Binding a surface of small side chains and accessible backbone on FMN reductase

This site on an FMN reductase from Alphaproteobacteria posed a mixed chemical problem. A binder had to cover helices rich in glycine and alanine while also accommodating the polar backbone of a strand and several charged side chains. The starting design was a 69-residue minibinder that met this surface with two helices. All structures and outcomes here were computed by a predictive model rather than measured, so real binding may differ.

Target sequence: MRVVGIGGTLRAGSSSERLGRAVLAACEVRGASVRMFDGPHLAQLPHFDPAMPDRSPAEAELVEAVRTADALVIASPGYHGGVSGLVKNAIDLLEDLRGDARPYFDGRPVGLIVSAAGWQAGGVTLAALRGIVHAMRGWPTPIGLAVNSIEQKPFDAEGNLAETGISAAVEAMADQLMQGVRPGA

Starting binder: GPPTQRDRDLDAFLENRLQNLLDRMEEAERMYANGEIGTEQFAYEYGLLADEAQITADELQKRAERYAQ

This is the structural model for those sequences.
Amino acid sequence: MRVVGIGGTLRAGSSSERLGRAVLAACEVRGASVRMFDGPHLAQLPHFDPAMPDRSPAEAELVEAVRTADALVIASPGYHGGVSGLVKNAIDLLEDLRGDARPYFDGRPVGLIVSAAGWQAGGVTLAALRGIVHAMRGWPTPIGLAVNSIEQKPFDAEGNLAETGISAAVEAMADQLMQGVRPGA
Amino acid sequence: GPPTQRDRDLDAFLENRLQNLLDRMEEAERMYANGEIGTEQFAYEYGLLADEAQITADELQKRAERYAQ
């Protein structure tokens, strides 16, 4: 059971990246092997070019990890009604999987994490990201995480996940990710 | 079966999310009625918020049914 996370920003310690790691850790406790493609990895990816004949090692590593994944976690800040450009570029690279037996996210659950300024931005962005997952033939887990970065501080000053509701949602997303890979996979 | 403490924490999280989504939908209705946003912006924002609210409400209902078993 392999769970692959994609998420990060150019800023160290972003809430979306840290929540993505928390969900992966919860999946690992449940027996998954996990891999996170974080901000530094995503920053190495050139602008996606569908005509490029050779992929860099950073690109190839991401594509192969997703090819063999049983479930995914996508964590992004919400900008302008959607995911960040950094995360979207990584998602676009998965066009390389279009010819696979399981193209893109086909047959796989995807946990979605958004950190955005305000409840409207969080809700709109989470719903839009579910649309991207559906277009990539994946199934977003019913539990999604939209964190209002203005009103919520999920992690305390020591870096621990301190918000009990968000912590419970992290555990529930992990349960849904692990359940979603068994039947019909 | 009865909810565990983790179940109660998750249900509280989902109920709060649902309330926030409904509040943002009401705000969008007020802004549209007052002419602060146009029809296309209203339809887009309201539709996405309503979709997420429906998913949240469905999850709460499914969990409540499980507790009753």
């Amino acid at each position: 059971m392999r769970v692959v996370g994609i998420g990060g920003t150019l800023r160290a310690g972003s809430s979306s990246e840290r929540l993505g790691r928390a969900v992966l850790a919860a999946c690992e406790v449940r027996g998954a092997s996990v891999r996170m493609f974080d901000g530094p990895h995503l920053a190495q990816l050139p602008h996606f070019d569908p005509a490029m004949p050779d992929r860099s090692p950073a690109e190839a590593e991401l594509v192969e990890a997703v090819r063999t994944a049983d479930a995914l976690v996508i964590a992004s800040p919400g900008y302008h009604g959607g995911v960040s450009g950094l995360v979207k570029n990584a998602i676009d690279l998965l066009e390389d999987l279009r010819g696979d037996a399981r193209p893109y996210f086909d047959g796989r659950p995807v946990g979605l994490i958004v950190s955005a300024a305000g409840w409207q931005a969080g809700g709109v962005t989470l719903a839009a990201l579910r649309g991207i997952v559906h277009a990539m033939r994946g199934w977003p887990t019913p539990i999604g995480l939209a964190v209002n970065s203005i009103e919520q501080k999920p992690f305390d000053a020591e870096g621990n996940l301190a918000e009990t509701g968000i912590s419970a949602a992290v555990e529930a997303m992990a349960d849904q990710l692990m359940q979603g890979v068994r039947p019909g996979a | 079966g009865p909810p565990t403490q983790r179940d109660r924490d998750l249900d509280a999280f989902l109920e709060n999310r649902l309330q926030n989504l409904l509040d943002r939908m009401e705000e969008a209705e007020r802004m549209y009625a007052n002419g602060e946003i146009g029809t296309e912006q209203f339809a887009y924002e309201y539709g996405l918020l309503a979709d997420e609210a429906q998913i949240t409400a469905d999850e709460l209902q499914k969990r409540a049914e499980r507790y009753a078993q």

Each variant carried one binder mutation and was compared with the incumbent, the best design up to that point.

1. F13→A was predicted to weaken binding severely. In the binder's first helix, F13 had rested against target L145, G165, I166 and A169, a nonpolar patch where a strand met a helix. With alanine, the binder could no longer be placed reliably. A methyl group probably could not fill the space that the ring had occupied.

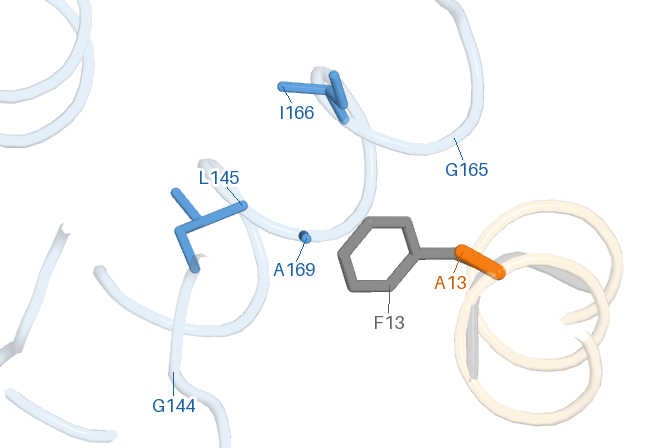
F13→A overlaid on the incumbent's pose, with the old side chain gray, the new one orange, and target G144, L145, G165, I166 and A169 blue. Each close-up shows one of several predicted models, with close polar atoms joined by dashes; a bond that most other predictions lack is treated as absent in the text.

2. L48→R sent computed binding sharply down. L48, in the binder's second helix, had lain against target A127, and the arginine variant had no dependable binding arrangement. An alanine surface offers nothing to compensate a partly buried charge, so both the length and the charge of arginine may have been at fault.

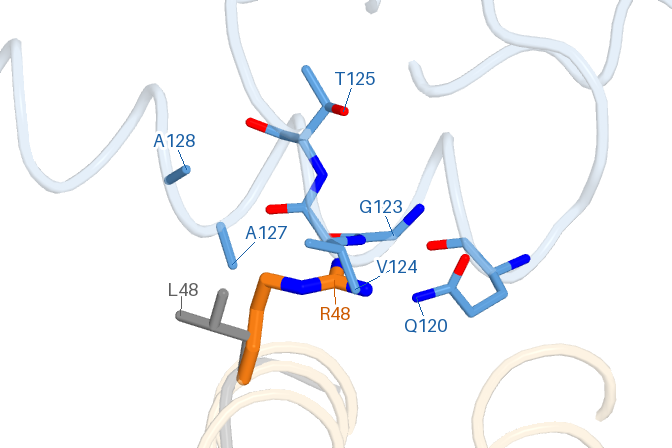
L48→R overlaid on the incumbent's pose, near target G123, V124, A127 and A128.

3. R17→Q was predicted to strengthen binding, and this variant became the incumbent. In the first helix, R17 had hydrogen-bonded to the backbone of target G144 but sat close to the positive charge of target R130. Glutamine kept that bond and also reached the backbone of target A146, although binder L14 lost contact with target I143. A neutral amide can both donate and accept hydrogen bonds, which likely suited the strand while relieving the repulsion.

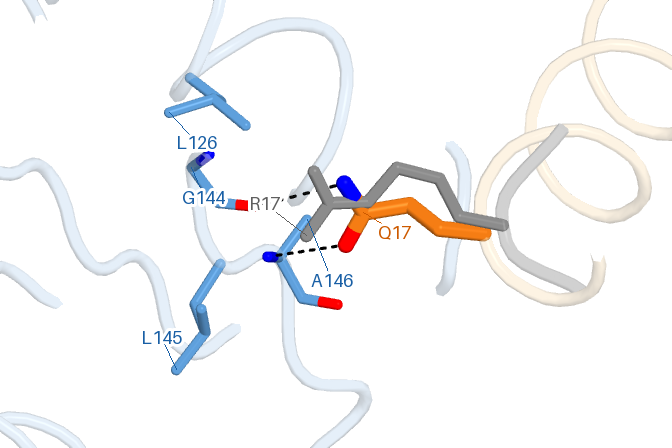
R17→Q beside target L126, G144, L145 and A146.

4. R24→E raised computed binding greatly and was carried forward. Farther along the first helix, both the old and new side chains leaned on target W119 and Q120, while binder E45 lost a hydrogen bond to Q120. These contacts did not explain the gain. Reversing the charge may have suited the local electrostatics near the start of a target helix.

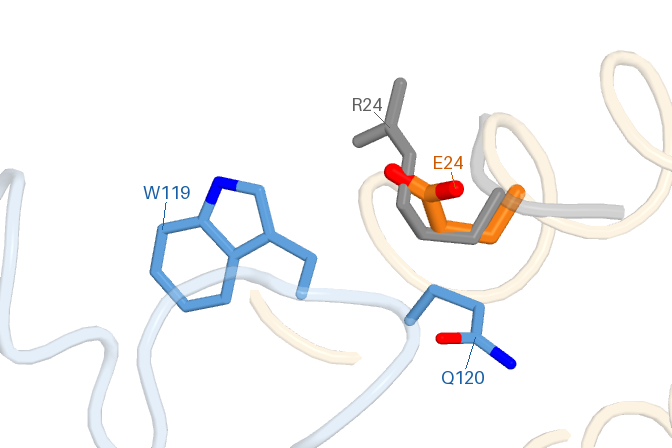
R24→E beside target W119 and Q120.

5. With E24→Y, computed binding went down. Glutamate had touched both W119 and Q120 in the target loop, whereas tyrosine touched only Q120. Offering an aromatic ring to a nearby tryptophan thus produced no stacking, and giving up the negative charge may have added to the cost.

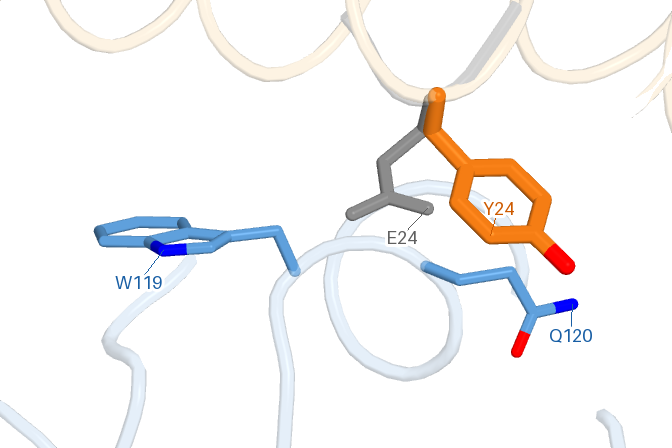
E24→Y with target W119 and Q120.

6. I55→H was predicted to be helpful and joined the incumbent. In the second helix, isoleucine had simply packed against target R130 and P142. Histidine preserved that packing and added hydrogen bonds to R130 and the P142 backbone, suggesting that a compact polar ring made fuller use of this spot. Elsewhere, binder R6 gained contact with target E171, binder L14 returned to target I143, and binder E45 hydrogen-bonded to target H80, while binder E59 left I143.

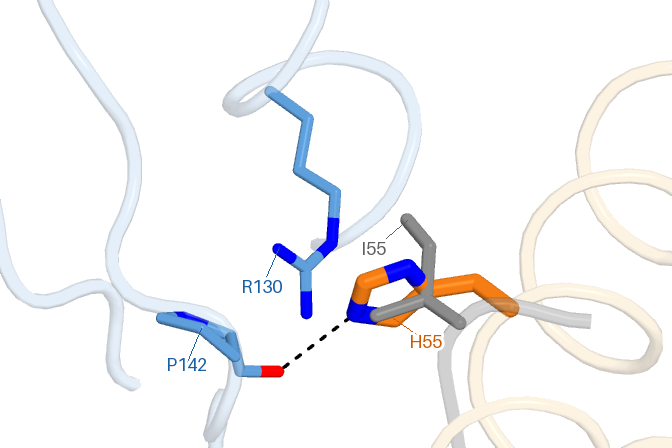
I55→H next to target R130 and P142.

7. H55→Q lowered computed binding. Glutamine still touched target R130 and bonded to the backbone of target P142, but it lost the hydrogen bond to R130 and the packing against P142. The bond from binder E45 to target H80 also disappeared. A flexible amide apparently reproduced only part of what the ring had supplied.

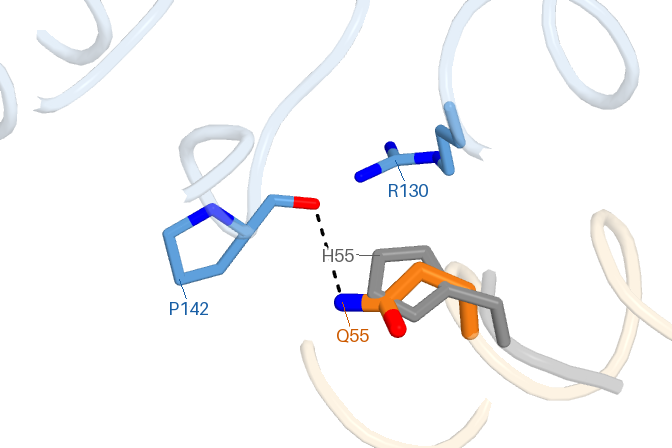
H55→Q next to target R130 and P142.

8. L10→P was predicted to be very harmful. L10 had covered target A168, A169 and A172 from the binder's first helix, and no reliable complex emerged with proline. Proline lacks the backbone NH needed for helical hydrogen bonding and has less reach than leucine. Either a distorted helix or lost packing could have been responsible.

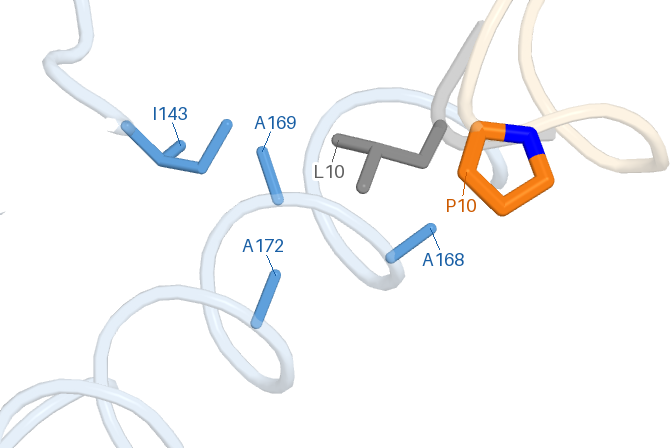
L10→P overlaid on the incumbent's pose, near target I143, A168, A169 and A172.

9. E24→L caused a steep fall in computed binding. In the current incumbent, E24 touched target W119 and also hydrogen-bonded to the backbone of target A121 and G123. With leucine, the binder's placement became uncertain. Backbone NH groups at the start of a helix are natural partners for a carboxylate, and a hydrocarbon side chain probably left them unsatisfied.

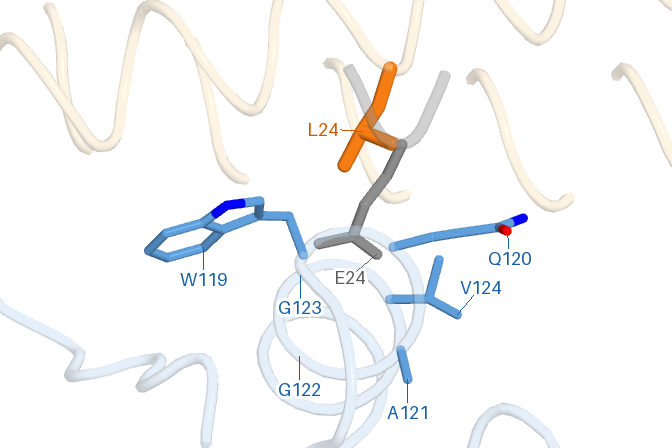
E24→L beside the target stretch from W119 to V124.

10. L49→F was predicted to weaken binding greatly. From the second helix, leucine had fitted against target G123 and V124. Phenylalanine retained those contacts and reached target Q120, but binder Q17 lost its bond to the target A146 backbone, and binder R6 and L14 lost packing. The larger ring may have shifted the binder, gaining a local contact at the expense of distant ones.

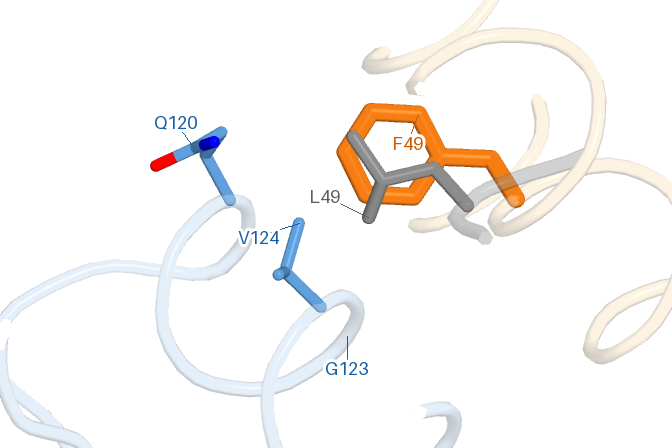
L49→F with target Q120, G123 and V124.

11. After E24→T, computed binding dropped a long way. Threonine touched only target Q120, giving up glutamate's contact with target W119 and its bonds to the A121 and G123 backbone. Binder L14, Q17 and L21 lost packing too. Polarity alone seemed insufficient, perhaps because threonine had neither the reach nor the charge of glutamate.

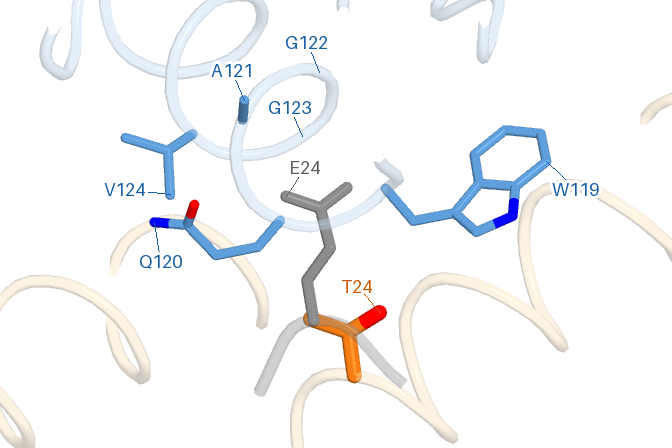
E24→T beside the target stretch from W119 to V124.

12. Y44→F was predicted to be strongly harmful. In the second helix, Y44 had only grazed target G81, V124 and A128, and phenylalanine grazed V124 alone. Binder L48 and L49 gained contacts, but binder Q17 lost its bond to the target G144 backbone, and binder L21 left target G123. The faint local contacts did not account for so large an effect, though the hydroxyl may have helped to position the binder.

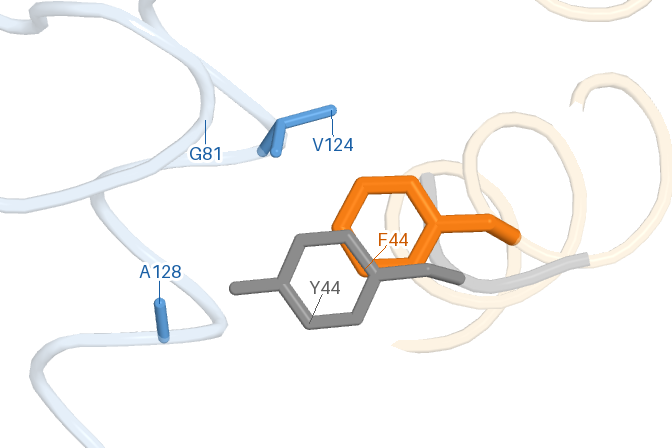
Y44→F near target G81, V124 and A128.

13. H55→Y brought computed binding down heavily. Tyrosine still lay against target R130, but it made none of histidine's hydrogen bonds and no longer packed against target P142. Contacts also shifted along both binder helices. The longer ring probably could not put its polar group where histidine's nitrogens had been.

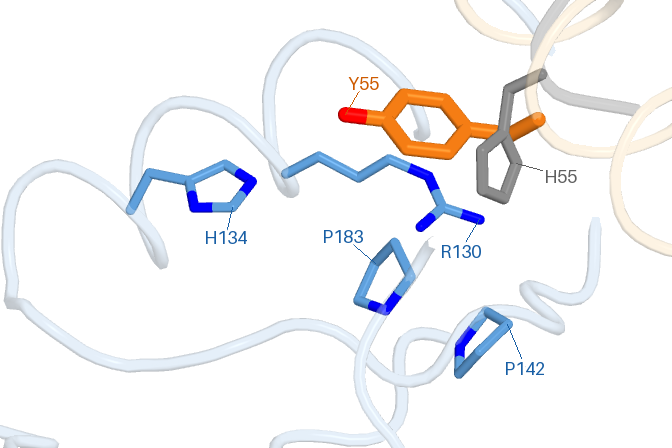
H55→Y among target R130, H134, P142 and P183.

14. For E45→Y, the prediction was much weaker binding. In the second helix, E45 had hydrogen-bonded to target H80 and touched both H80 and V124. Tyrosine kept V124 but exchanged H80 for target Q120, and binder E24 lost its bond to the target G123 backbone. The bulky ring plausibly sacrificed a useful polar pairing and disturbed a neighbouring one.

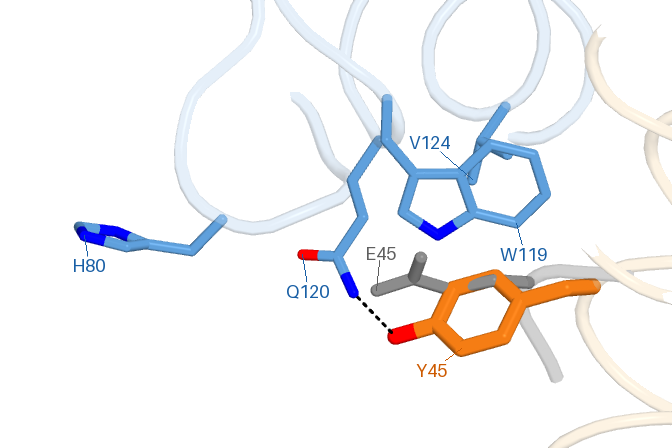
E45→Y among target H80, W119, Q120 and V124.

15. L49→N reduced computed binding drastically. Asparagine only brushed target G123 and V124, where leucine had sat closely, and binder L14, Q17 and L21 lost packing while other residues gained some. Together with the phenylalanine variant, this suggested that the patch needed a side chain both nonpolar and moderate in size.

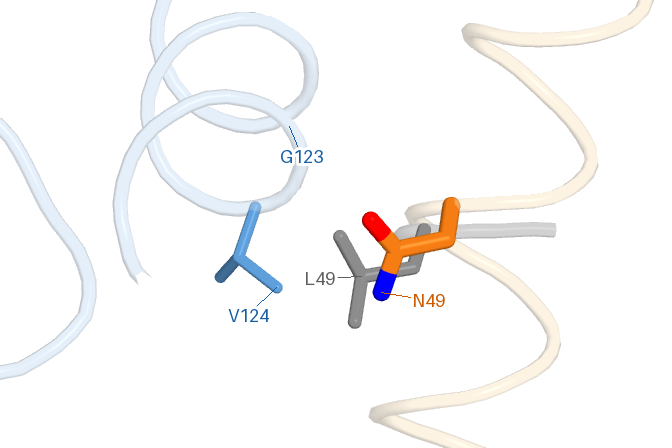
L49→N with target G123 and V124.

16. F13→R was predicted to be highly harmful. The phenyl ring had covered target L145, G165, I166 and A169, and with arginine the model found no convincing way to seat the binder. Since both alanine and arginine fared badly here, the patch seemed to require bulk that was also hydrophobic.

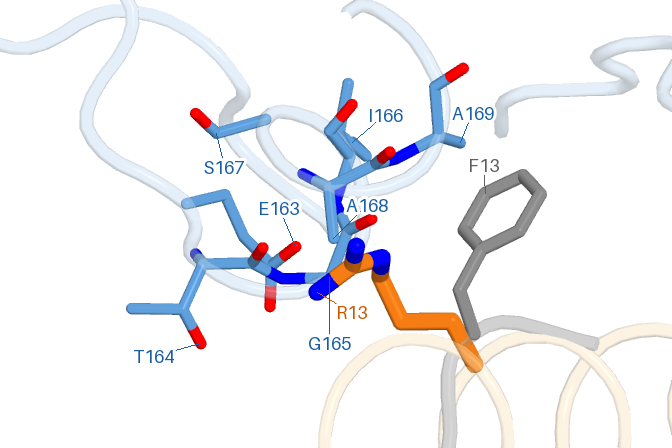
F13→R overlaid on the incumbent's pose, along the target stretch from E163 to A169.

The best design overall was R17→Q + R24→E + I55→H. It was predicted to bind far more strongly than the starting design, and its interface was modelled with confidence.

Final binder: GPPTQRDRDLDAFLENQLQNLLDEMEEAERMYANGEIGTEQFAYEYGLLADEAQHTADELQKRAERYAQ

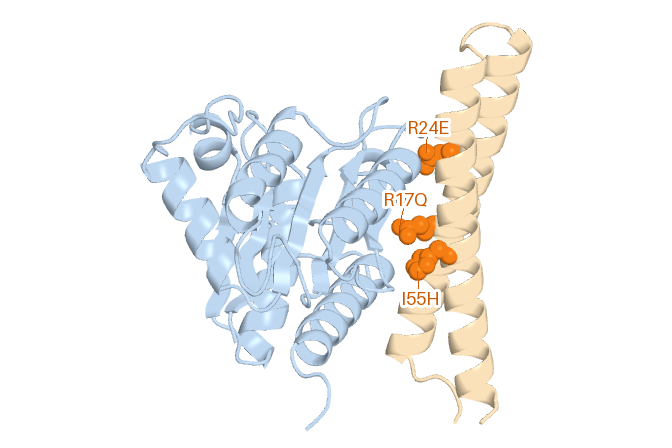
The whole final complex, with the target pale blue, the binder pale orange, and the side chains that differ from the start as orange spheres.

The predictions favored a binder with closely fitted hydrophobic groups on the target's nonpolar patches. In the first helix, these were L10 over the target's cluster of alanines and F13 over target L145, G165, I166 and A169. In the second, they were L48 against target A127 and L49 against target G123 and V124.

Around these, the predictions favored polar side chains matched to particular partners, often backbone atoms. Binder position 17 preferred a neutral amide facing target G144 and A146, and position 24 a glutamate able to reach target A121 and G123. Binder position 55 did best with histidine bridging target R130 and P142, and position 45 with glutamate beside target H80. Binder Y44 was worth keeping despite its light contact. Binder E52 formed a salt bridge with target R130, but its contribution was never tested.

On the binder, the changes that the predictions disfavored were arginine at 13 or 48, alanine at 13, proline at 10, and a bulkier or polar residue at 49. They also argued against uncharged replacements for E24, glutamine in place of H55, removing the hydroxyl of Y44, and putting tyrosine at the polar positions 24, 45 or 55.